The binder covers a mostly helical surface of its target, an HPt domain-containing protein. One part is an N-terminal helix bearing leucines, a methionine and several basic side chains; the other is a glycine-rich stretch with threonines and a tyrosine.

Target sequence: MTDQSEMLEKLKLLRERFTQRLKDTHTEISTWSGNSHITALIEICHKLAGTAGTYGYGELSVEMKTLELQLIDIKDQDLTDEQALTLYKKAEETIKNALK

The starting design is a 66-residue minibinder with three helices: SLSPEEAGRYWDRFPEILRNYADGRISRAEASREIGEVIDEIARNKPSMDPEELRELRRKLEEILQ

Backbone model:
Amino acid sequence: MTDQSEMLEKLKLLRERFTQRLKDTHTEISTWSGNSHITALIEICHKLAGTAGTYGYGELSVEMKTLELQLIDIKDQDLTDEQALTLYKKAEETIKNALK
Amino acid sequence: SLSPEEAGRYWDRFPEILRNYADGRISRAEASREIGEVIDEIARNKPSMDPEELRELRRKLEEILQ
């Protein structure tokens, strides 16, 4: 009797678990300071670009791929703390927009 | 990466499959096959998608059919 509702609820929870991963990722990035997190940010962007679309977050997937490629292009440069913070905040805002 | 339109198309197919199974319109085996077809289509059309994430999504959807 509740089989359809239970299955659809489980599907909704599956997507909500991914949404929680986005929230946790946003929180992690928001704690970053200095210029030492660029490699970690590339890894986050790569993972989200490869996974977000399967949970219906297509715009996030495209935006993360774009940011990943930008970061790879500059990863070997000596970025200032201010330059790195700008990139962290770009990623934060991208994730925040996907959540609303 | 998937475009917003593509992502929506693929994701929206899963609720339809689950409804058809719950309504008795398709068997568990057919529902499993249809889920696999969606996953295979994603993998085929977007080879940059993480194959481990696609396998994990398929596994989780199969668990829902239980």

All structures and binding outcomes here are computed by a model, and none has been measured.

Is F14L, in the binder's first helix, a neutral substitution as far as predicted binding goes? No, it is detrimental. Both side chains rest against target L11, and binder M49 even gains a contact with target T54. The contacts do not explain the decline, although leucine may cover L11 less fully than the aromatic ring does. The starting design remains the running best.

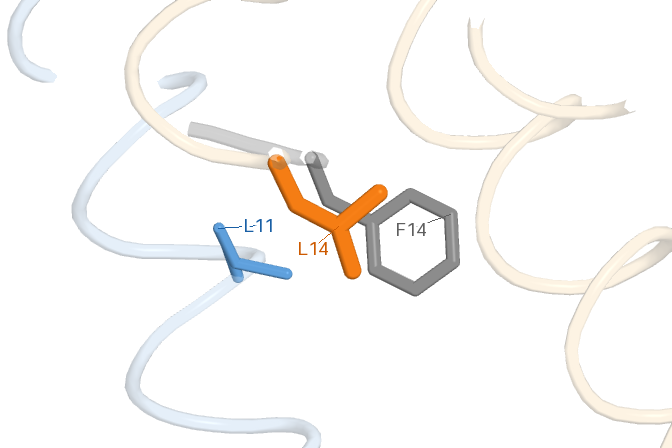
F14L beside target L11, with the old side chain gray, the new one orange and the target's residues blue. Dashes in these pictures mark polar contacts in a single prediction; the text counts only contacts that most of the models share.

Does the design with A7L and E53Y outperform the running best at modelled binding? No, it underperforms badly. In the starting design, binder A7 lies against target G56, while binder E53, in the third helix, forms a salt bridge with target K47 and touches T51. The variant cannot be placed reliably on the target. Crowding near the glycine and loss of the charge pair are both plausible causes.

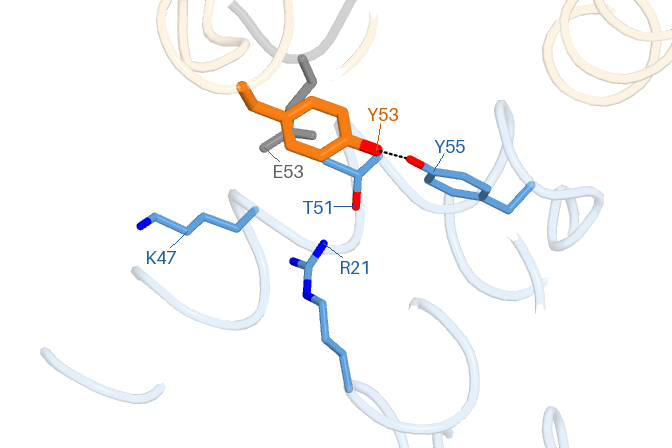
E53Y with target R21, K47, T51 and Y55.

Should we expect W11F with D23E to leave binding intact, or change it? The prediction is a large change for the worse. Binder W11 reaches across both parts of the surface, meeting target L11, R15, T54, Y55 and G56, and binder D23 hydrogen-bonds to target Q4. Each substitution keeps its chemical class, yet the smaller ring and longer acid together yield no dependable complex. Neither can be blamed individually.

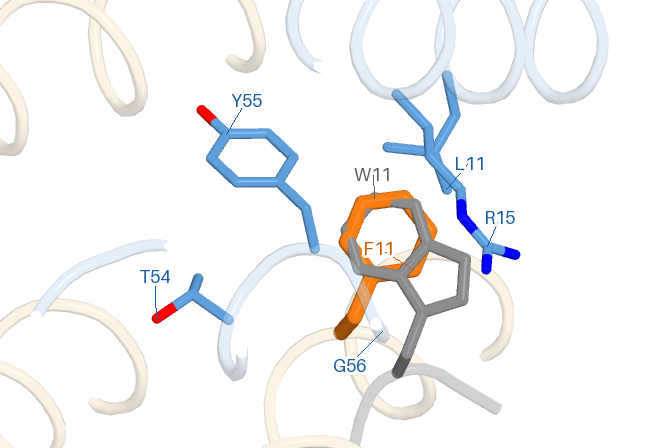
W11F among target L11, R15, T54, Y55 and G56.

How does the design with P4T, A7T and W11H compare with the running best in predicted affinity? It falls far short. Binder P4 normally sits against target G58 and E59, with binder A7 and W11 covering the neighboring G56. The new binding position is uncertain, but making all three residues more polar may spoil the close fit of the first helix.

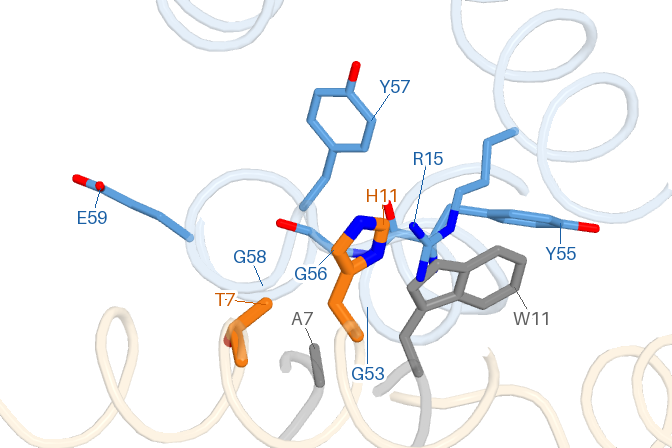
W11H and A7T near target R15, Y55, G56 and G58.

Are M49N, E53S and I64E together neutral for computed binding? No, they are strongly detrimental. They replace a loop methionine touching target G50, the acid paired with target K47, and an isoleucine nestled against target M7, K10 and L11. No convincing arrangement emerges. Losing nonpolar surface and a salt bridge at once is a likely explanation.

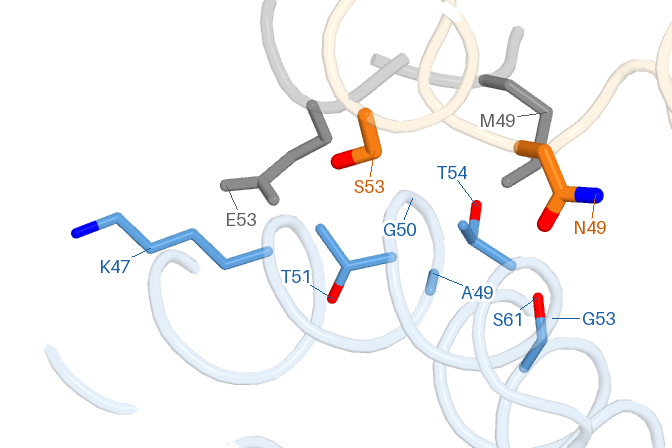
M49N and E53S near target K47, G50, T51 and T54.

Does A22V beat the running best at predicted binding? No, it does far worse. Binder A22 lies against target Q4, right beside the hydrogen bond from binder D23. The model cannot settle on a placement for the variant, which suggests that branched valine is too bulky here or suits the helix less well than alanine.

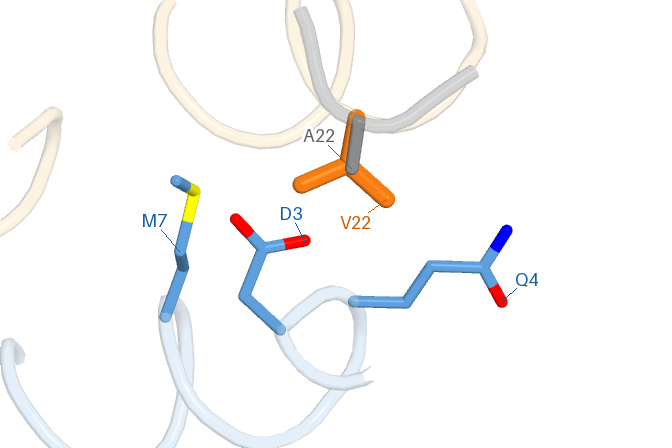
A22V beside target D3, Q4 and M7.

Is I64F expected to preserve binding, or alter it? It is predicted to weaken it greatly. Binder I64 fits against target M7, K10 and L11, whereas the phenylalanine design has no trustworthy bound structure. Both residues are hydrophobic, so size and shape probably matter at this position.

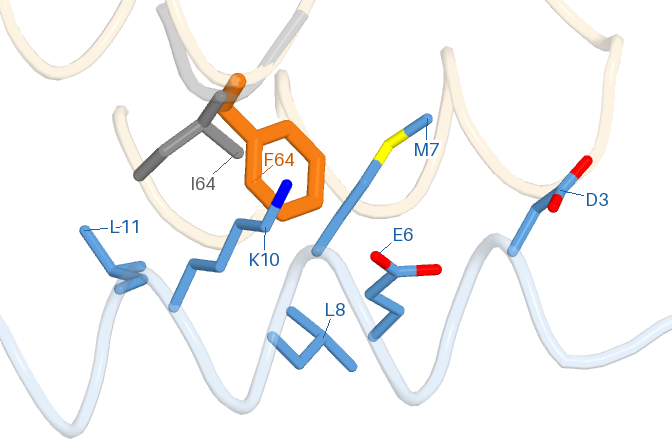
I64F laid onto the earlier design's pose, near target M7, K10 and L11.

Where does the design with D50N, L57M and I64Y stand against the running best in modelled affinity? It stands far below. Binder D50 originally makes a backbone hydrogen bond with target G50, and binder L57 leans on target T54. Their replacements' contacts cannot be assigned. Another ring in place of binder I64 is a reasonable suspect after I64F, but this design does not isolate it.

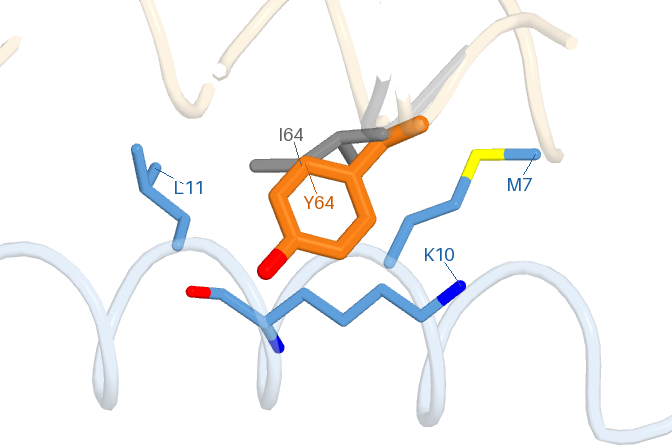
I64Y superposed on the earlier design's pose, with target M7, K10 and L11.

Is the combination of S3H, Y21W and E53Y neutral for predicted binding? No, it is very harmful. Binder S3 only grazes target G58 and V62, binder Y21 rests on target M7, and binder E53 pairs with target K47. All three side chains grow and the acid's charge disappears, but without a reliable complex these effects cannot be separated.

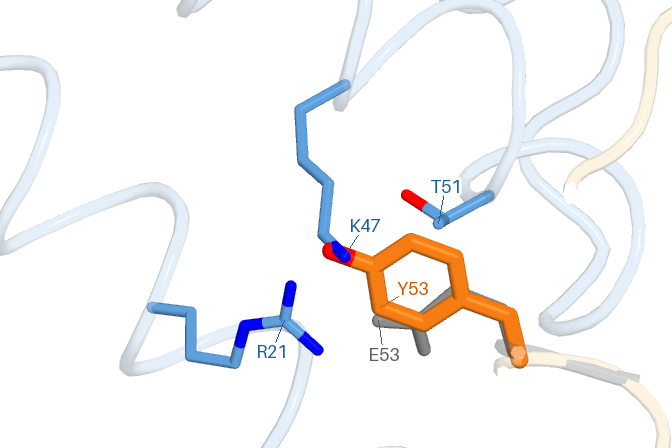
E53Y laid onto the earlier design's pose, beside target R21, K47 and T51.

Does E53L outperform the running best at computed binding? No, it underperforms. Leucine might retain the contact with target T51, but it cannot form a salt bridge with target K47, and the variant's position is uncertain. This lone substitution suggests that an acid suits the basic residues nearby better than a hydrocarbon does.

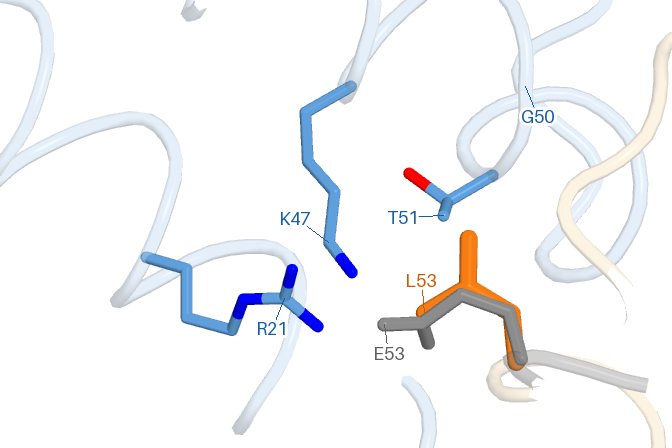
E53L overlaid on the earlier design's pose, with target R21, K47, G50 and T51.

Should A7L with W11Y leave modelled binding as it is, or shift it? They shift it sharply downward. Leucine adds bulk where alanine approaches target G56, and tyrosine brings a hydroxyl into the tryptophan's site among target L11, R15 and Y55. Either could disturb the fit, and there is no well-defined complex to decide between them.

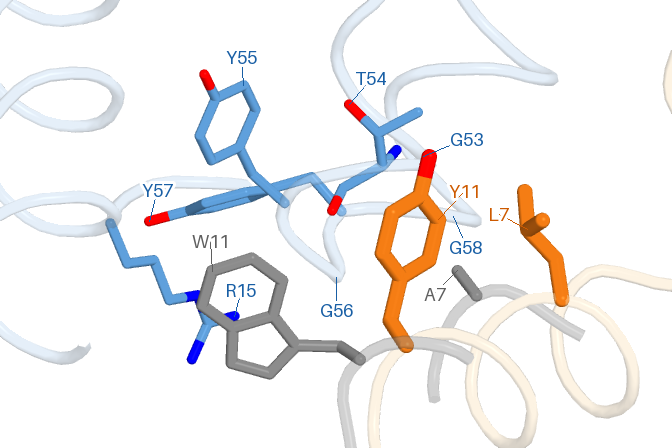
W11Y and A7L laid onto the earlier design's pose, near target R15, T54, Y55 and G56.

How does the design with L2H and K46E compare with the running best, still the starting design, in predicted affinity? It far outperforms it. Binder L2 lies on target G53, whereas the histidine only brushes target V62. In a binder loop, K46 has no steady partner, and the glutamate lightly touches target A49 and G50.

The interface also shifts elsewhere. Binder Y10 and I42 now meet target T54, and binder A7 meets target G58. Binder D50 loses its backbone hydrogen bond, while binder R19 and E53 lose contact with target L8 and T51, respectively. The gain may come from this reseating around target T54, or from removing a positive charge near target K47. Both substitutions are carried forward.

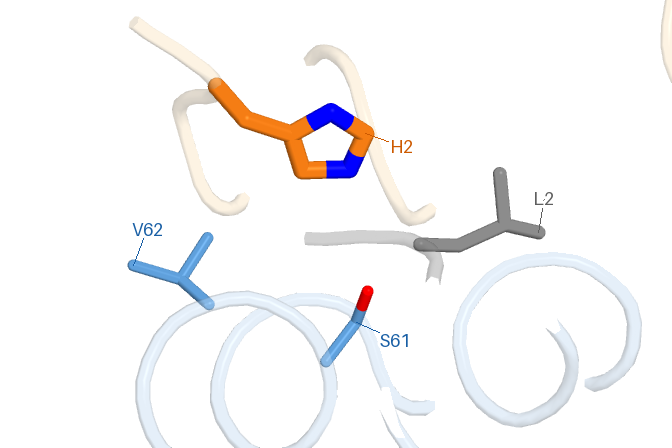
L2H near target S61 and V62, with the earlier binder laid onto the variant's pose.

Are W11F, P15A and L57V neutral as far as predicted binding goes? No, they are beneficial, and all three join the running best. Phenylalanine keeps the tryptophan's partners, alanine only skims target L8 and L11 where proline pressed on L11, and valine keeps the contact that leucine by now makes with target Y55.

Binder E53 gives up target K47 and gains a hydrogen bond to target Y55, while binder H2 gains one to target S61. Target L8 exchanges binder L18 for R19. Smaller side chains may let the helices settle differently. W11F fares badly alongside D23E in the starting design, so its value seems to depend on its company.

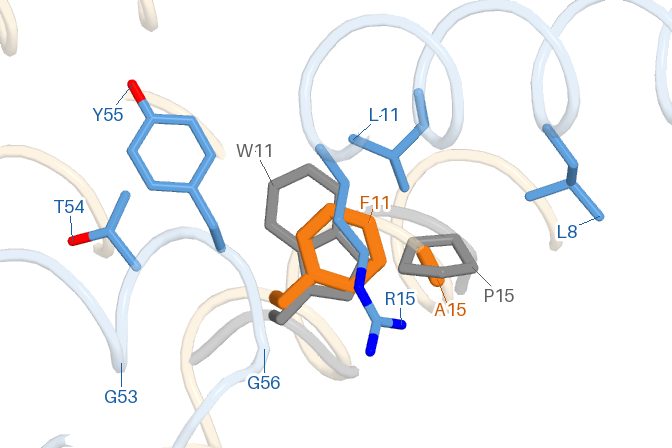
W11F and P15A with target L8, L11, R15, T54 and Y55.

Does D40A surpass the running best at modelled binding? No, it falls far behind. Neither residue at this position in the binder's second helix has a steady target contact. Elsewhere, binder H2 loses its hydrogen bond, and binder P4 and Y10 leave target V62 and T54, although binder F11 and E53 gain contacts with target L14 and T51. The effect appears indirect, and the contacts do not reveal its cause.

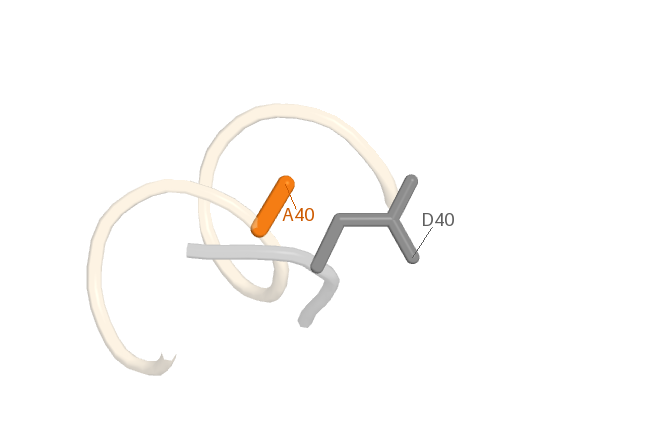
D40A, with no target residue close enough to be drawn.

Should we expect F11I with E53R to leave binding intact, or change it? The model predicts a steep decline. In the running best, binder F11 spans target L11, R15 and T54 through G56, while binder E53 forms a salt bridge with target R21 and a hydrogen bond to Y55. The variant finds no secure placement. Isoleucine lacks the broad ring, and arginine could repel target R21, so either may contribute.

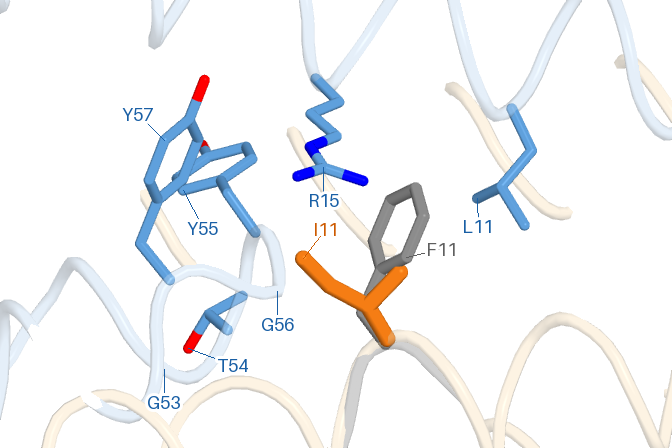
F11I superposed on the earlier design's pose, among target L11, R15, T54, Y55 and G56.

How does the design with F11W, D23L and L61G measure up to the running best in computed affinity? It is far weaker in the prediction, and its bound position is unresolved. Leucine cannot make the aspartate's hydrogen bond to target Q4. Binder L61 hardly reaches target L11, but glycine there could destabilize the third helix. Since the starting design accommodates tryptophan, the ring change need not be the cause.

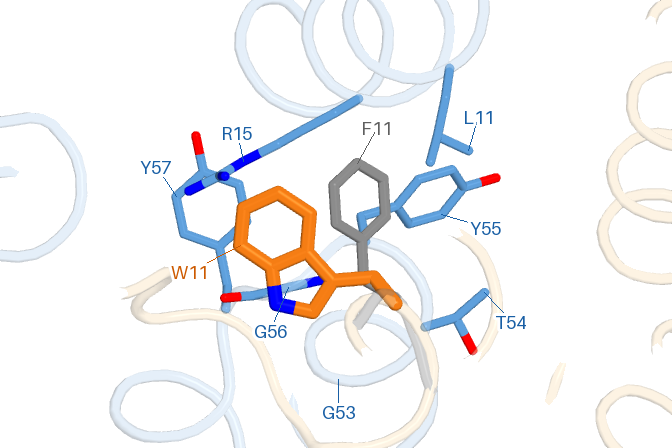
F11W laid onto the earlier design's pose, among target L11, R15, T54, Y55 and G56.

Is S48G a neutral substitution for predicted binding? No, it is beneficial, and it is carried forward. The binder's loop serine touches target H46 and hydrogen-bonds to the backbone of target H46 and G50. Glycine makes only glancing contact with those residues and target K47 and T51. Binder Y10 gains target G53, while binder I64 loses target L11. Lost hydrogen bonds do not explain an improvement, but glycine may allow a less strained loop.

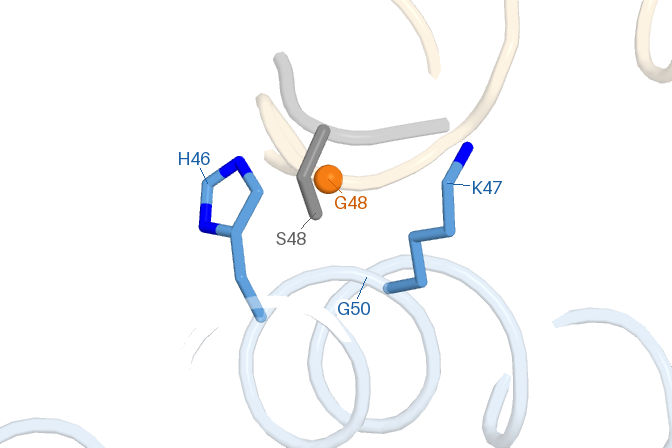
S48G beside target H46, K47 and G50.

Does the design with R19Q and V57W outperform the running best at modelled binding? No, it underperforms by a wide margin. Glutamine keeps the arginine's contacts with target Q4 and L8. Tryptophan keeps the valine's contacts with target T54 and Y55, reaches target L11 and L14, and hydrogen-bonds to Y55. However, binder D23 loses its hydrogen bond to target Q4. The large ring may displace the binder despite touching more of the target, though R19Q could also be responsible.

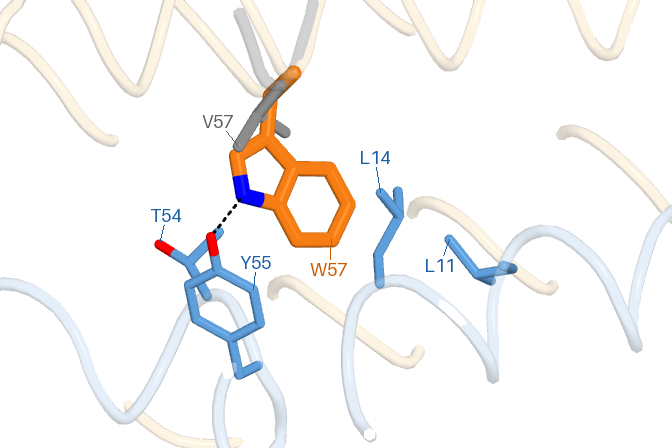
V57W among target L11, L14, T54 and Y55.

The best design overall carries L2H, W11F, P15A, K46E, S48G and L57V. It has a confidently modelled interface and is predicted to bind far better than the starting design.

Final sequence: SHSPEEAGRYFDRFAEILRNYADGRISRAEASREIGEVIDEIARNEPGMDPEELREVRRKLEEILQ

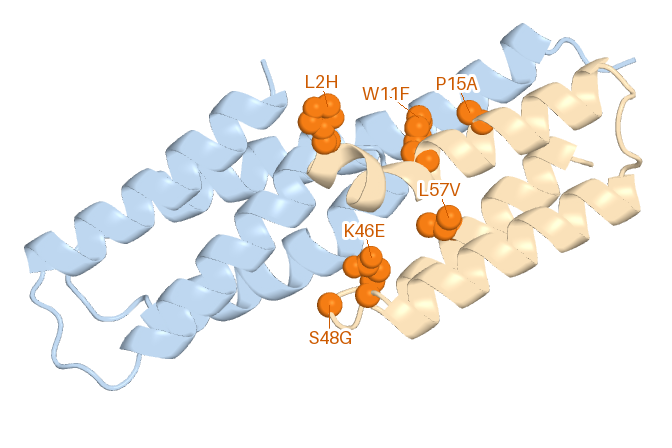
The whole final complex, with the target pale blue, the binder pale orange and the side chains that differ from the start as orange spheres.

The predictions favor a binder with an aromatic ring at position 11, phenylalanine in the best design, bridging target L11 and R15 and the stretch from T54 to G56. Nonpolar surface supports it: binder F14 and L18 cover target L11, and binder Y10, I42, M49 and V57 surround target T54. Single substitutions favor phenylalanine over leucine at binder position 14, alanine over valine at 22, isoleucine over phenylalanine at 64, and glycine over serine at 48.

Among polar residues, the predictions favor glutamate at binder position 53, which ends up engaging target R21 and Y55, and aspartate at 40, despite its lack of a steady target partner. The best design also keeps binder D23 bonded to target Q4, along with binder H2 and E46, whose benefit is seen only as a pair. The models argue against extra bulk at binder positions 22 and 64 and against removing the acids at 40 and 53. Less certainly, because the evidence comes from combined substitutions, they also disfavor larger side chains at 7 and 57.